Client: The target is a ribbon-helix-helix domain-containing protein from Alphaproteobacteria: MCKIFSGQRLETYKPITRNIRLNGQSTSIRLENAYWEIIDAIAEAEGVTTPVFLSTLQSEVLLLYGEVKNFTSLLRCACLKKIRLEGSPELIEMLDKNGTVEPKPGVLGAADRAFFTIEAK

The starting nanobody is: QLQLVESGGGLVQAGGSMRLSCAASGSNVSNNGGWHRQAPGKQRELVAAIIDGGENYDDSVKGRFTISRDNTKNTVYLQMNSLKVEDTAVYYCARIALDGDEYNVYWGQGTQVTVSS

Modelled complex:
């Protein structure tokens, strides 16, 4: 059994509901605390508050699709994408220090497969 | 507080071209924008959108339509070439602007585009 997964603090995956005003409507968004921590970090890195980040993202979805379906799922996927992008920059910078490197398609594919692999034990 | 001025619509012959404009007035208007369209009896659908670093097109208009922006005029443009009868619809501009602590989407009144065979 991988203790990295089973030994997580209960607070890490506790569901937290935030009431956020999006496009003039009060919206309840329920996410596990680990996702809120990532979302808050994304907003901070962009120099905006979390409500501004969320309203920007929702407005872009409305612009692209005319409606917002499964916004909570989109947020979880955005958190996963953020983690994957953060895992790549350090590798690229390390390789640049030791030589010129172009990103390889298989590197992201391998990272994606490992990240989404569920260990059932 | 945000006001949108749509222009450019009308009647055009199949194979022709037309340019739609969506000028926004007001403070804190995002450079992002897009168009959706609604044909009679059909649901509103995306035509094109421009969001920082990316253009997005519906498959039915790729290669024929081009979205662009002029940030100094707060205006988003839709250049429509090689128009077809099935492009006939009301075209609605969408823009994003900051209102208080929120970014909101604002829709235009709609512009009729009619393509005759």
């Amino acid at each position: 059994m991988c203790k990295i997964f089973s030994g997580q603090r209960l607070e890490t995956y506790k569901p937290i509901t935030r009431n956020i005003r999006l496009n003039g409507q009060s919206t309840s968004i329920r996410l596990e605390n680990a996702y809120w921590e990532i979302i808050d970090a994304i907003a901070e890195a962009e120099g905006v508050t979390t409500p501004v980040f969320l309203s920007t993202l929702q407005s872009e979805v409305l612009l692209l699709y005319g409606e917002v379906k499964n916004f909570t799922s989109l947020l979880r996927c955005a958190c996963l994408k953020k983690i994957r992008l953060e895992g790549s920059p350090e590798l690229i910078e390390m390789l640049d220090k030791n030589g010129t490197v172009e990103p390889k398609p298989g590197v992201l594919g391998a990272a994606d497969r490992a990240f989404f692999t569920i260990e059932a034990k | 507080q945000l006001q949108l001025v749509e222009s450019g619509g009308g009647l055009v012959q199949a194979g022709g071209s037309m340019r739609l404009s969506c000028a926004a007035s007001g403070s804190n208007v995002s450079n992002n924008g897009g168009w959706h369209r609604q044909a009679p009896g059909k649901q509103r659908e995306l035509v094109a959108a421009i969001i920082d670093g990316g253009e997005n097109y519906d498959d039915s208009v790729k290669g024929r339509f081009t979205i662009s922006r002029d940030n100094t005029k707060n205006t988003v443009y839709l250049q429509m070439n090689s128009l077809k009868v099935e492009d006939t619809a009301v075209y609605y501009c969408a823009r994003i602007a900051l209102d208080g602590d929120e970014y909101n989407v604002y829709w235009g009144q709609g512009t009729q585009v009619t393509v005759s065979s």

Consultant: All structures and binding effects here are predictions from modelled interfaces, not measurements.

Client: Numbering each chain sequentially, what does I51→Y + V105→H do to the nanobody?

Consultant: Computed binding goes down sharply. In the starting design, our reference, CDR2's I51 rests against target E60, L63 and L64, while CDR3's V105 meets target S59 and L62 and hydrogen-bonds through its backbone to N23. The mutant has no reliable pose, though either ring might crowd its site.

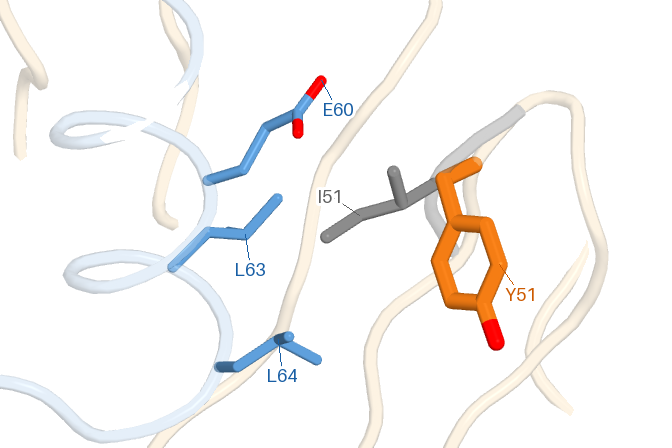
I51→Y overlaid on the reference pose, with the old side chain gray, the new one orange and target E60, L63 and L64 blue. The close-ups each come from a single predicted structure, whose polar contacts are dashed; only those that persist from model to model count as bonds in the text.

Client: What about Y103→L?

Consultant: Computed binding goes down. This CDR3 tyrosine lies against target V52 and T56, with backbone hydrogen bonds to S55 and S59. Leucine may cover that helix less well, but its placement is uncertain.

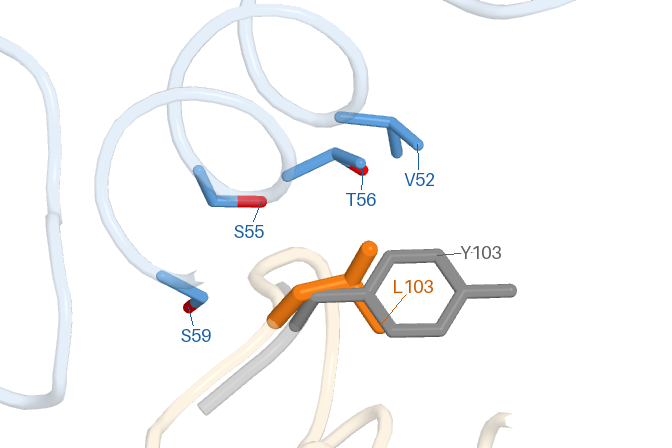
Y103→L overlaid on the reference pose, with target V52, S55, T56 and S59.

Client: And E102→D?

Consultant: Computed binding goes up, making this the reference. Glutamate forms a salt bridge with target R21. Aspartate loses that bridge but nestles against R21, L22 and N23, hydrogen-bonding to S55 and the backbone of N23 and G24. The shorter side chain seems to suit this polar niche.

The pose also shifts: binder D101 reaches target V52, Y103 settles against S55, I96 leaves E60, and N104 moves its hydrogen bond from N23 to G24.

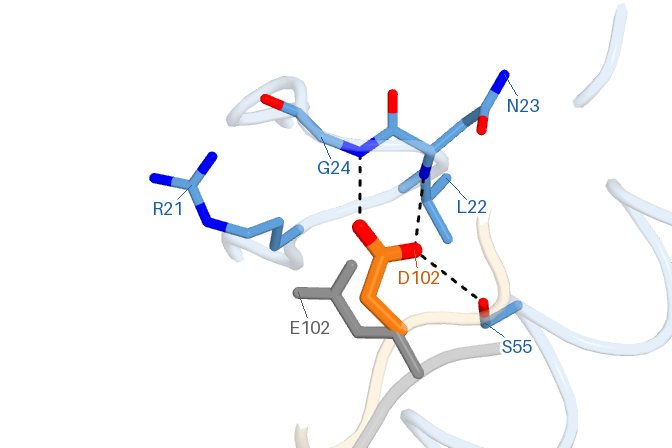
E102→D with target R21, L22, N23, G24 and S55.

Client: How does G33→M fare?

Consultant: It sends computed binding far down. This CDR1 glycine only grazes target L63. There may be no room for methionine, although no dependable pose confirms that.

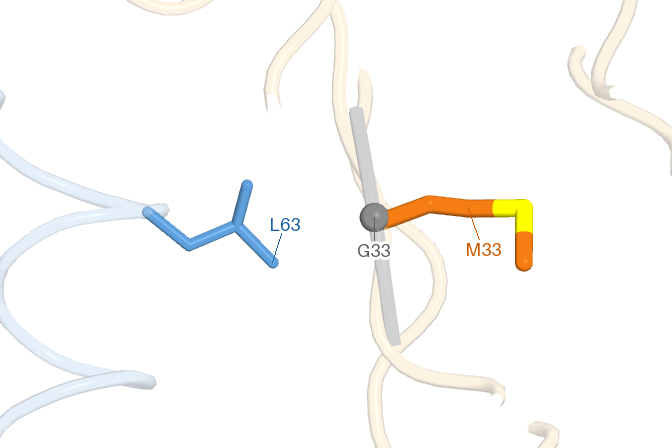
G33→M overlaid on the reference pose near target L63.

Client: And its neighbour, G34→K?

Consultant: Computed binding drops steeply. G34 also just brushes target L63, and the mutant cannot be placed reliably. A long, charged side chain could suit that leucine poorly or disturb the nanobody's fold.

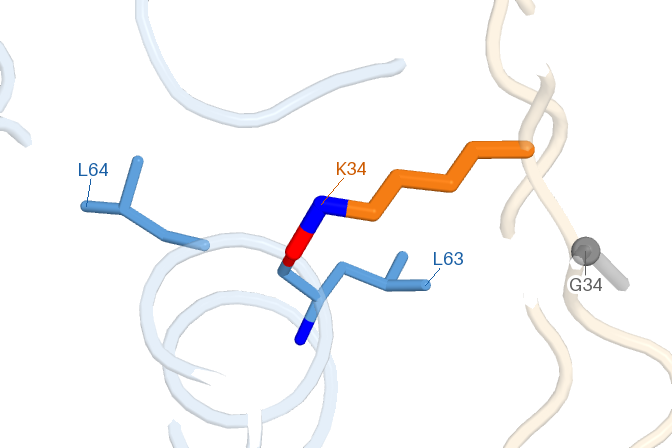
G34→K near target L63 and L64.

Client: What happens with Y103→T + V105→S?

Consultant: Computed binding falls. In the reference, Y103 covers target V52, S55 and T56, and V105 covers S59 and L62. Smaller, polar residues probably sacrifice packing, but the new contacts are uncertain.

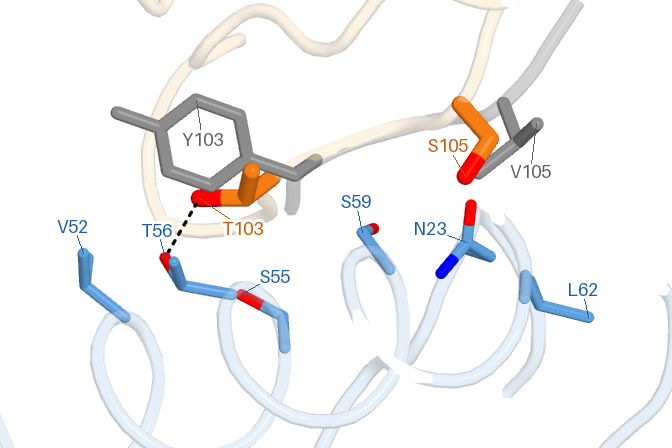
Y103→T + V105→S with target N23, V52, S55, T56, S59 and L62.

Client: What does A94→K do?

Consultant: Computed binding goes down a long way. A94, at the base of CDR3, lightly touches target L63. No clear pose emerges, but lysine plausibly brings too much bulk and charge near a hydrophobic patch.

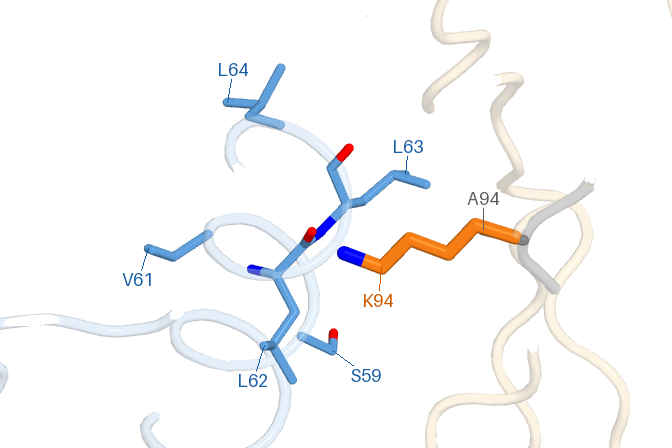
A94→K overlaid on the reference pose near target L62, L63 and L64.

Client: How about G33→H + D102→E?

Consultant: The pair lowers computed binding. Histidine, like glycine, only skims target L63. E102 regains the salt bridge to target R21 but loses the hydrogen bonds to N23, G24 and S55. Binder D101 and Y103 also lose packing against target V52 and S55, respectively. The lost network is a likely cause, though histidine may contribute.

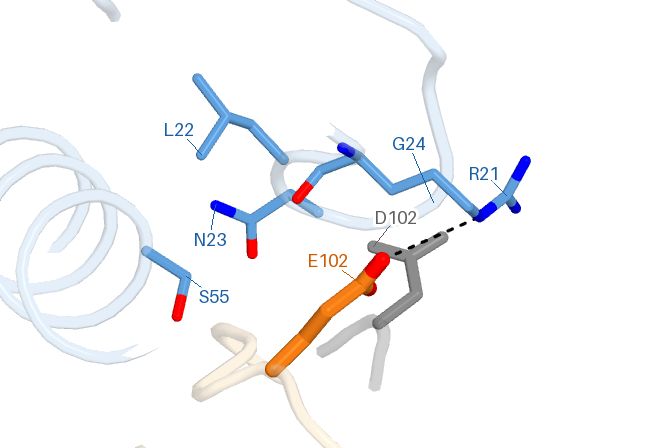
D102→E with target R21, N23, G24 and S55.

Client: And G33→F + E55→D + Y103→L + V105→T?

Consultant: Computed binding goes down. F33 hardly engages target L63, and D55 gives up a faint contact with target K121. L103 keeps target S55 and T56 but loses V52, while T105 keeps N23 and L62 but loses S59. The pose shifts, and binder A49, D101 and D102 shed contacts too. Thinner packing may explain the decline, but no single substitution can be blamed.

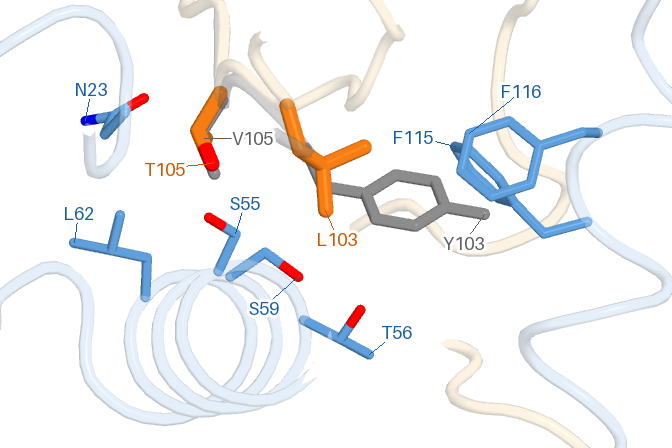
Y103→L + V105→T with target N23, S55, T56, S59 and L62, the reference overlaid on the new pose.

Client: What about Y103→W?

Consultant: Computed binding declines. Tryptophan still lies against target S55 and T56, with backbone hydrogen bonds to S55 and S59, but both it and binder D101 lose target V52. A larger ring apparently fits this surface less well.

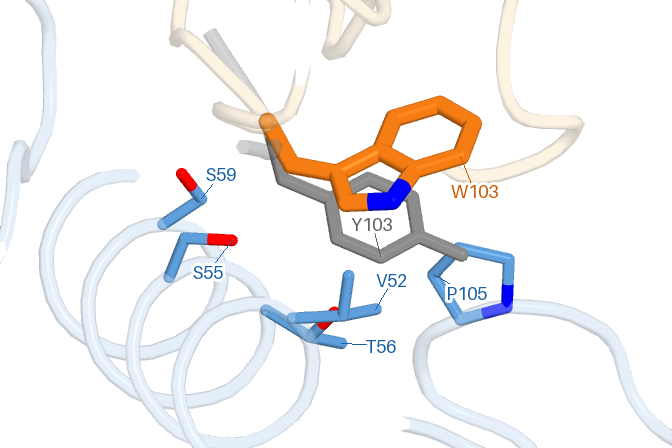
Y103→W with target V52, S55, T56 and S59, the reference overlaid on the new pose.

Client: What comes of D52→E + A94→F?

Consultant: A drop in computed binding. CDR2's D52 has no consistent target contact, and A94 only grazes target L63. As with lysine, bulk at 94 may be unwelcome, but paired substitutions and an unresolved pose leave that open.

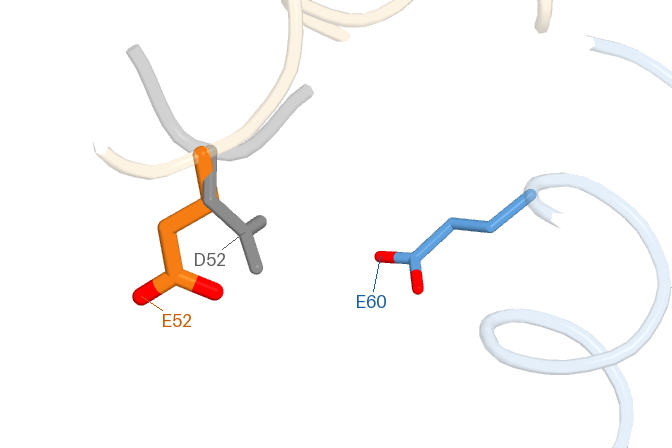
D52→E overlaid on the reference pose near target E60.

Client: And S30→T + D102→S?

Consultant: Computed binding goes up, and both substitutions enter the reference. CDR1 position 30 has no stable target contact either way. S102 merely brushes target R21, N23 and S55, giving up aspartate's hydrogen bonds. Binder I96 regains target E60, while D101 loses V52 and N104 loses its bond to G24. These contacts do not explain the gain.

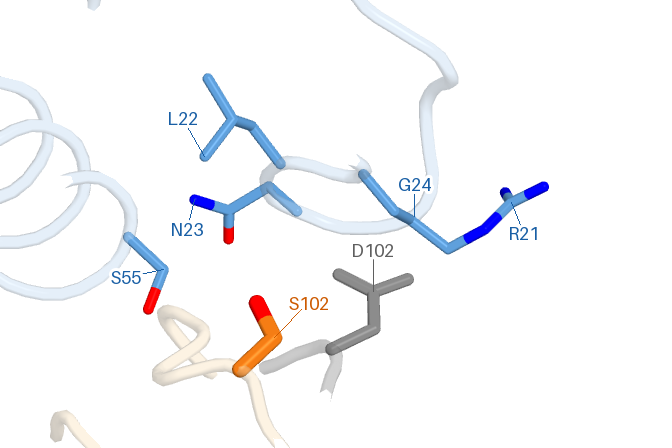
D102→S with target R21, N23, G24 and S55.

Client: How does N32→D + A94→V + S102→T + V105→E fare?

Consultant: Computed binding plunges. Binder N32, A94 and S102 touch the target only lightly, whereas V105 sits against target S59 and L62. Glutamate there could bury a charge, and D32 could repel target E60. Both are guesses without a trustworthy pose.

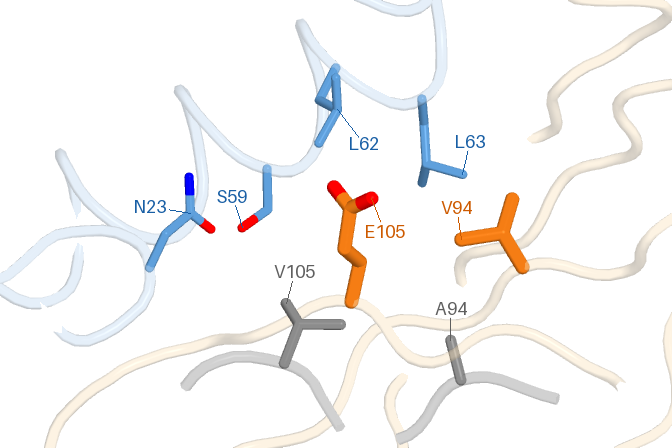
V105→E + A94→V with target N23, S59, L62 and L63.

Client: What does S102→E do?

Consultant: It takes computed binding down. Serine's light contacts give way to a salt bridge with target R21, and binder D59 gains another with target K121, but Y103 loses its packing against target S55. Reaching R21 with a longer side chain may compromise the loop's fit.

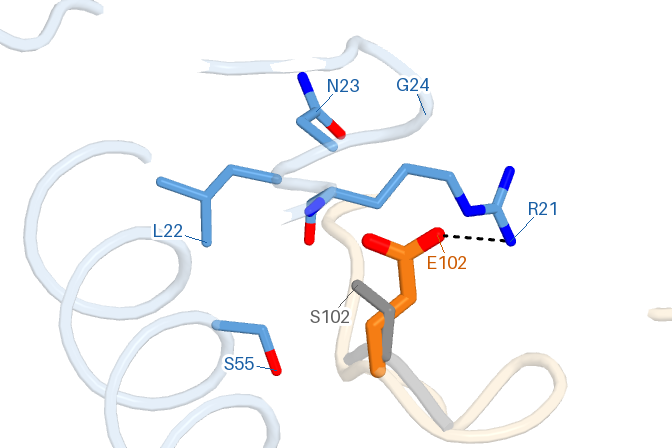
S102→E with target R21, N23, G24 and S55.

Client: And E55→I + S102→E?

Consultant: Computed binding goes down here too. Binder position 55 makes no lasting contact before or after. E102 bridges to target R21 and hydrogen-bonds to the N23 backbone, yet Y103 again loses packing against target S55, consistent with the same compromise.

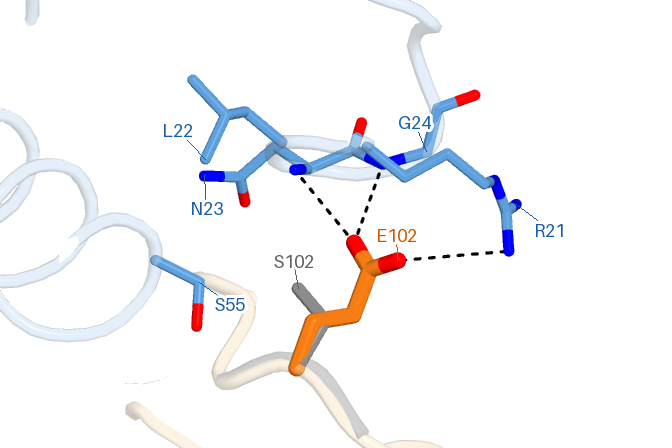
S102→E beside target R21, L22, N23, G24 and S55.

Client: What about N56→Y + I96→V + G100→D + S102→D?

Consultant: Computed binding rises, and all four carry forward. In CDR2, N56 only skims target L64, whereas tyrosine lies against L64, I118 and A120. V96 keeps target L63 but releases S59 and E60, and position 100 still has no steady contact. D102 restores its hydrogen bonds to target N23, G24 and S55, now with a salt bridge to R21.

Elsewhere, binder H36 gains target Y65, D101 regains V52 and N104 bonds to G24 again, while A49 loses L63 and Y103 loses V52 and its bond to S59. Wider hydrophobic coverage and the polar network plausibly help, but neither is isolated.

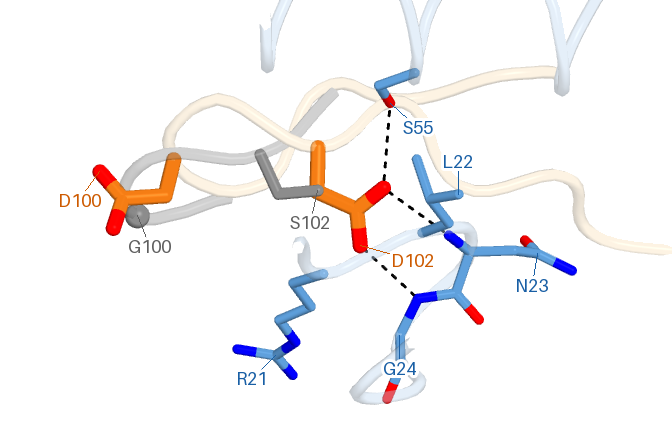
S102→D + G100→D with target R21, L22, N23, G24 and S55.

Client: Which design is best overall?

Consultant: That mutant, which differs from the start by S30→T + N56→Y + I96→V + G100→D + E102→D. Its computed binding is far higher than the start's, and its interface is confidently modelled: QLQLVESGGGLVQAGGSMRLSCAASGSNVTNNGGWHRQAPGKQRELVAAIIDGGEYYDDSVKGRFTISRDNTKNTVYLQMNSLKVEDTAVYYCARVALDDDDYNVYWGQGTQVTVSS

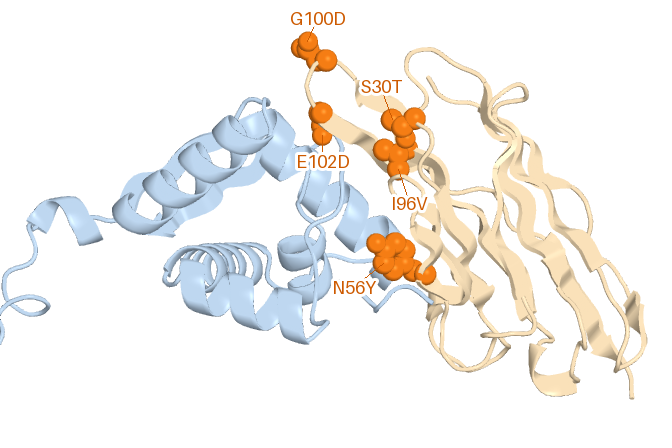
The final complex, with the target pale blue, the binder pale orange and side chains that differ from the start as orange spheres.

Client: What does this target want from a binder?

Consultant: The predictions favor hydrophobic cover for target L63 and L64, supplied by binder L46, I51, Y56 and V96, with H36 hydrogen-bonding to the L63 backbone. Along the same target helix, they prefer tyrosine at binder 103 to leucine or tryptophan. They also support compact, nonpolar valine at 105, though its replacements all come with other substitutions.

Beside target R21 to G24, they favor a short polar residue at binder 102, aspartate or serine, with N104 and the V105 backbone adding hydrogen bonds. They argue against glutamate at 102 despite its salt bridge, and against large side chains at binder 33, 34 and 94, where a faint contact need not mean spare room.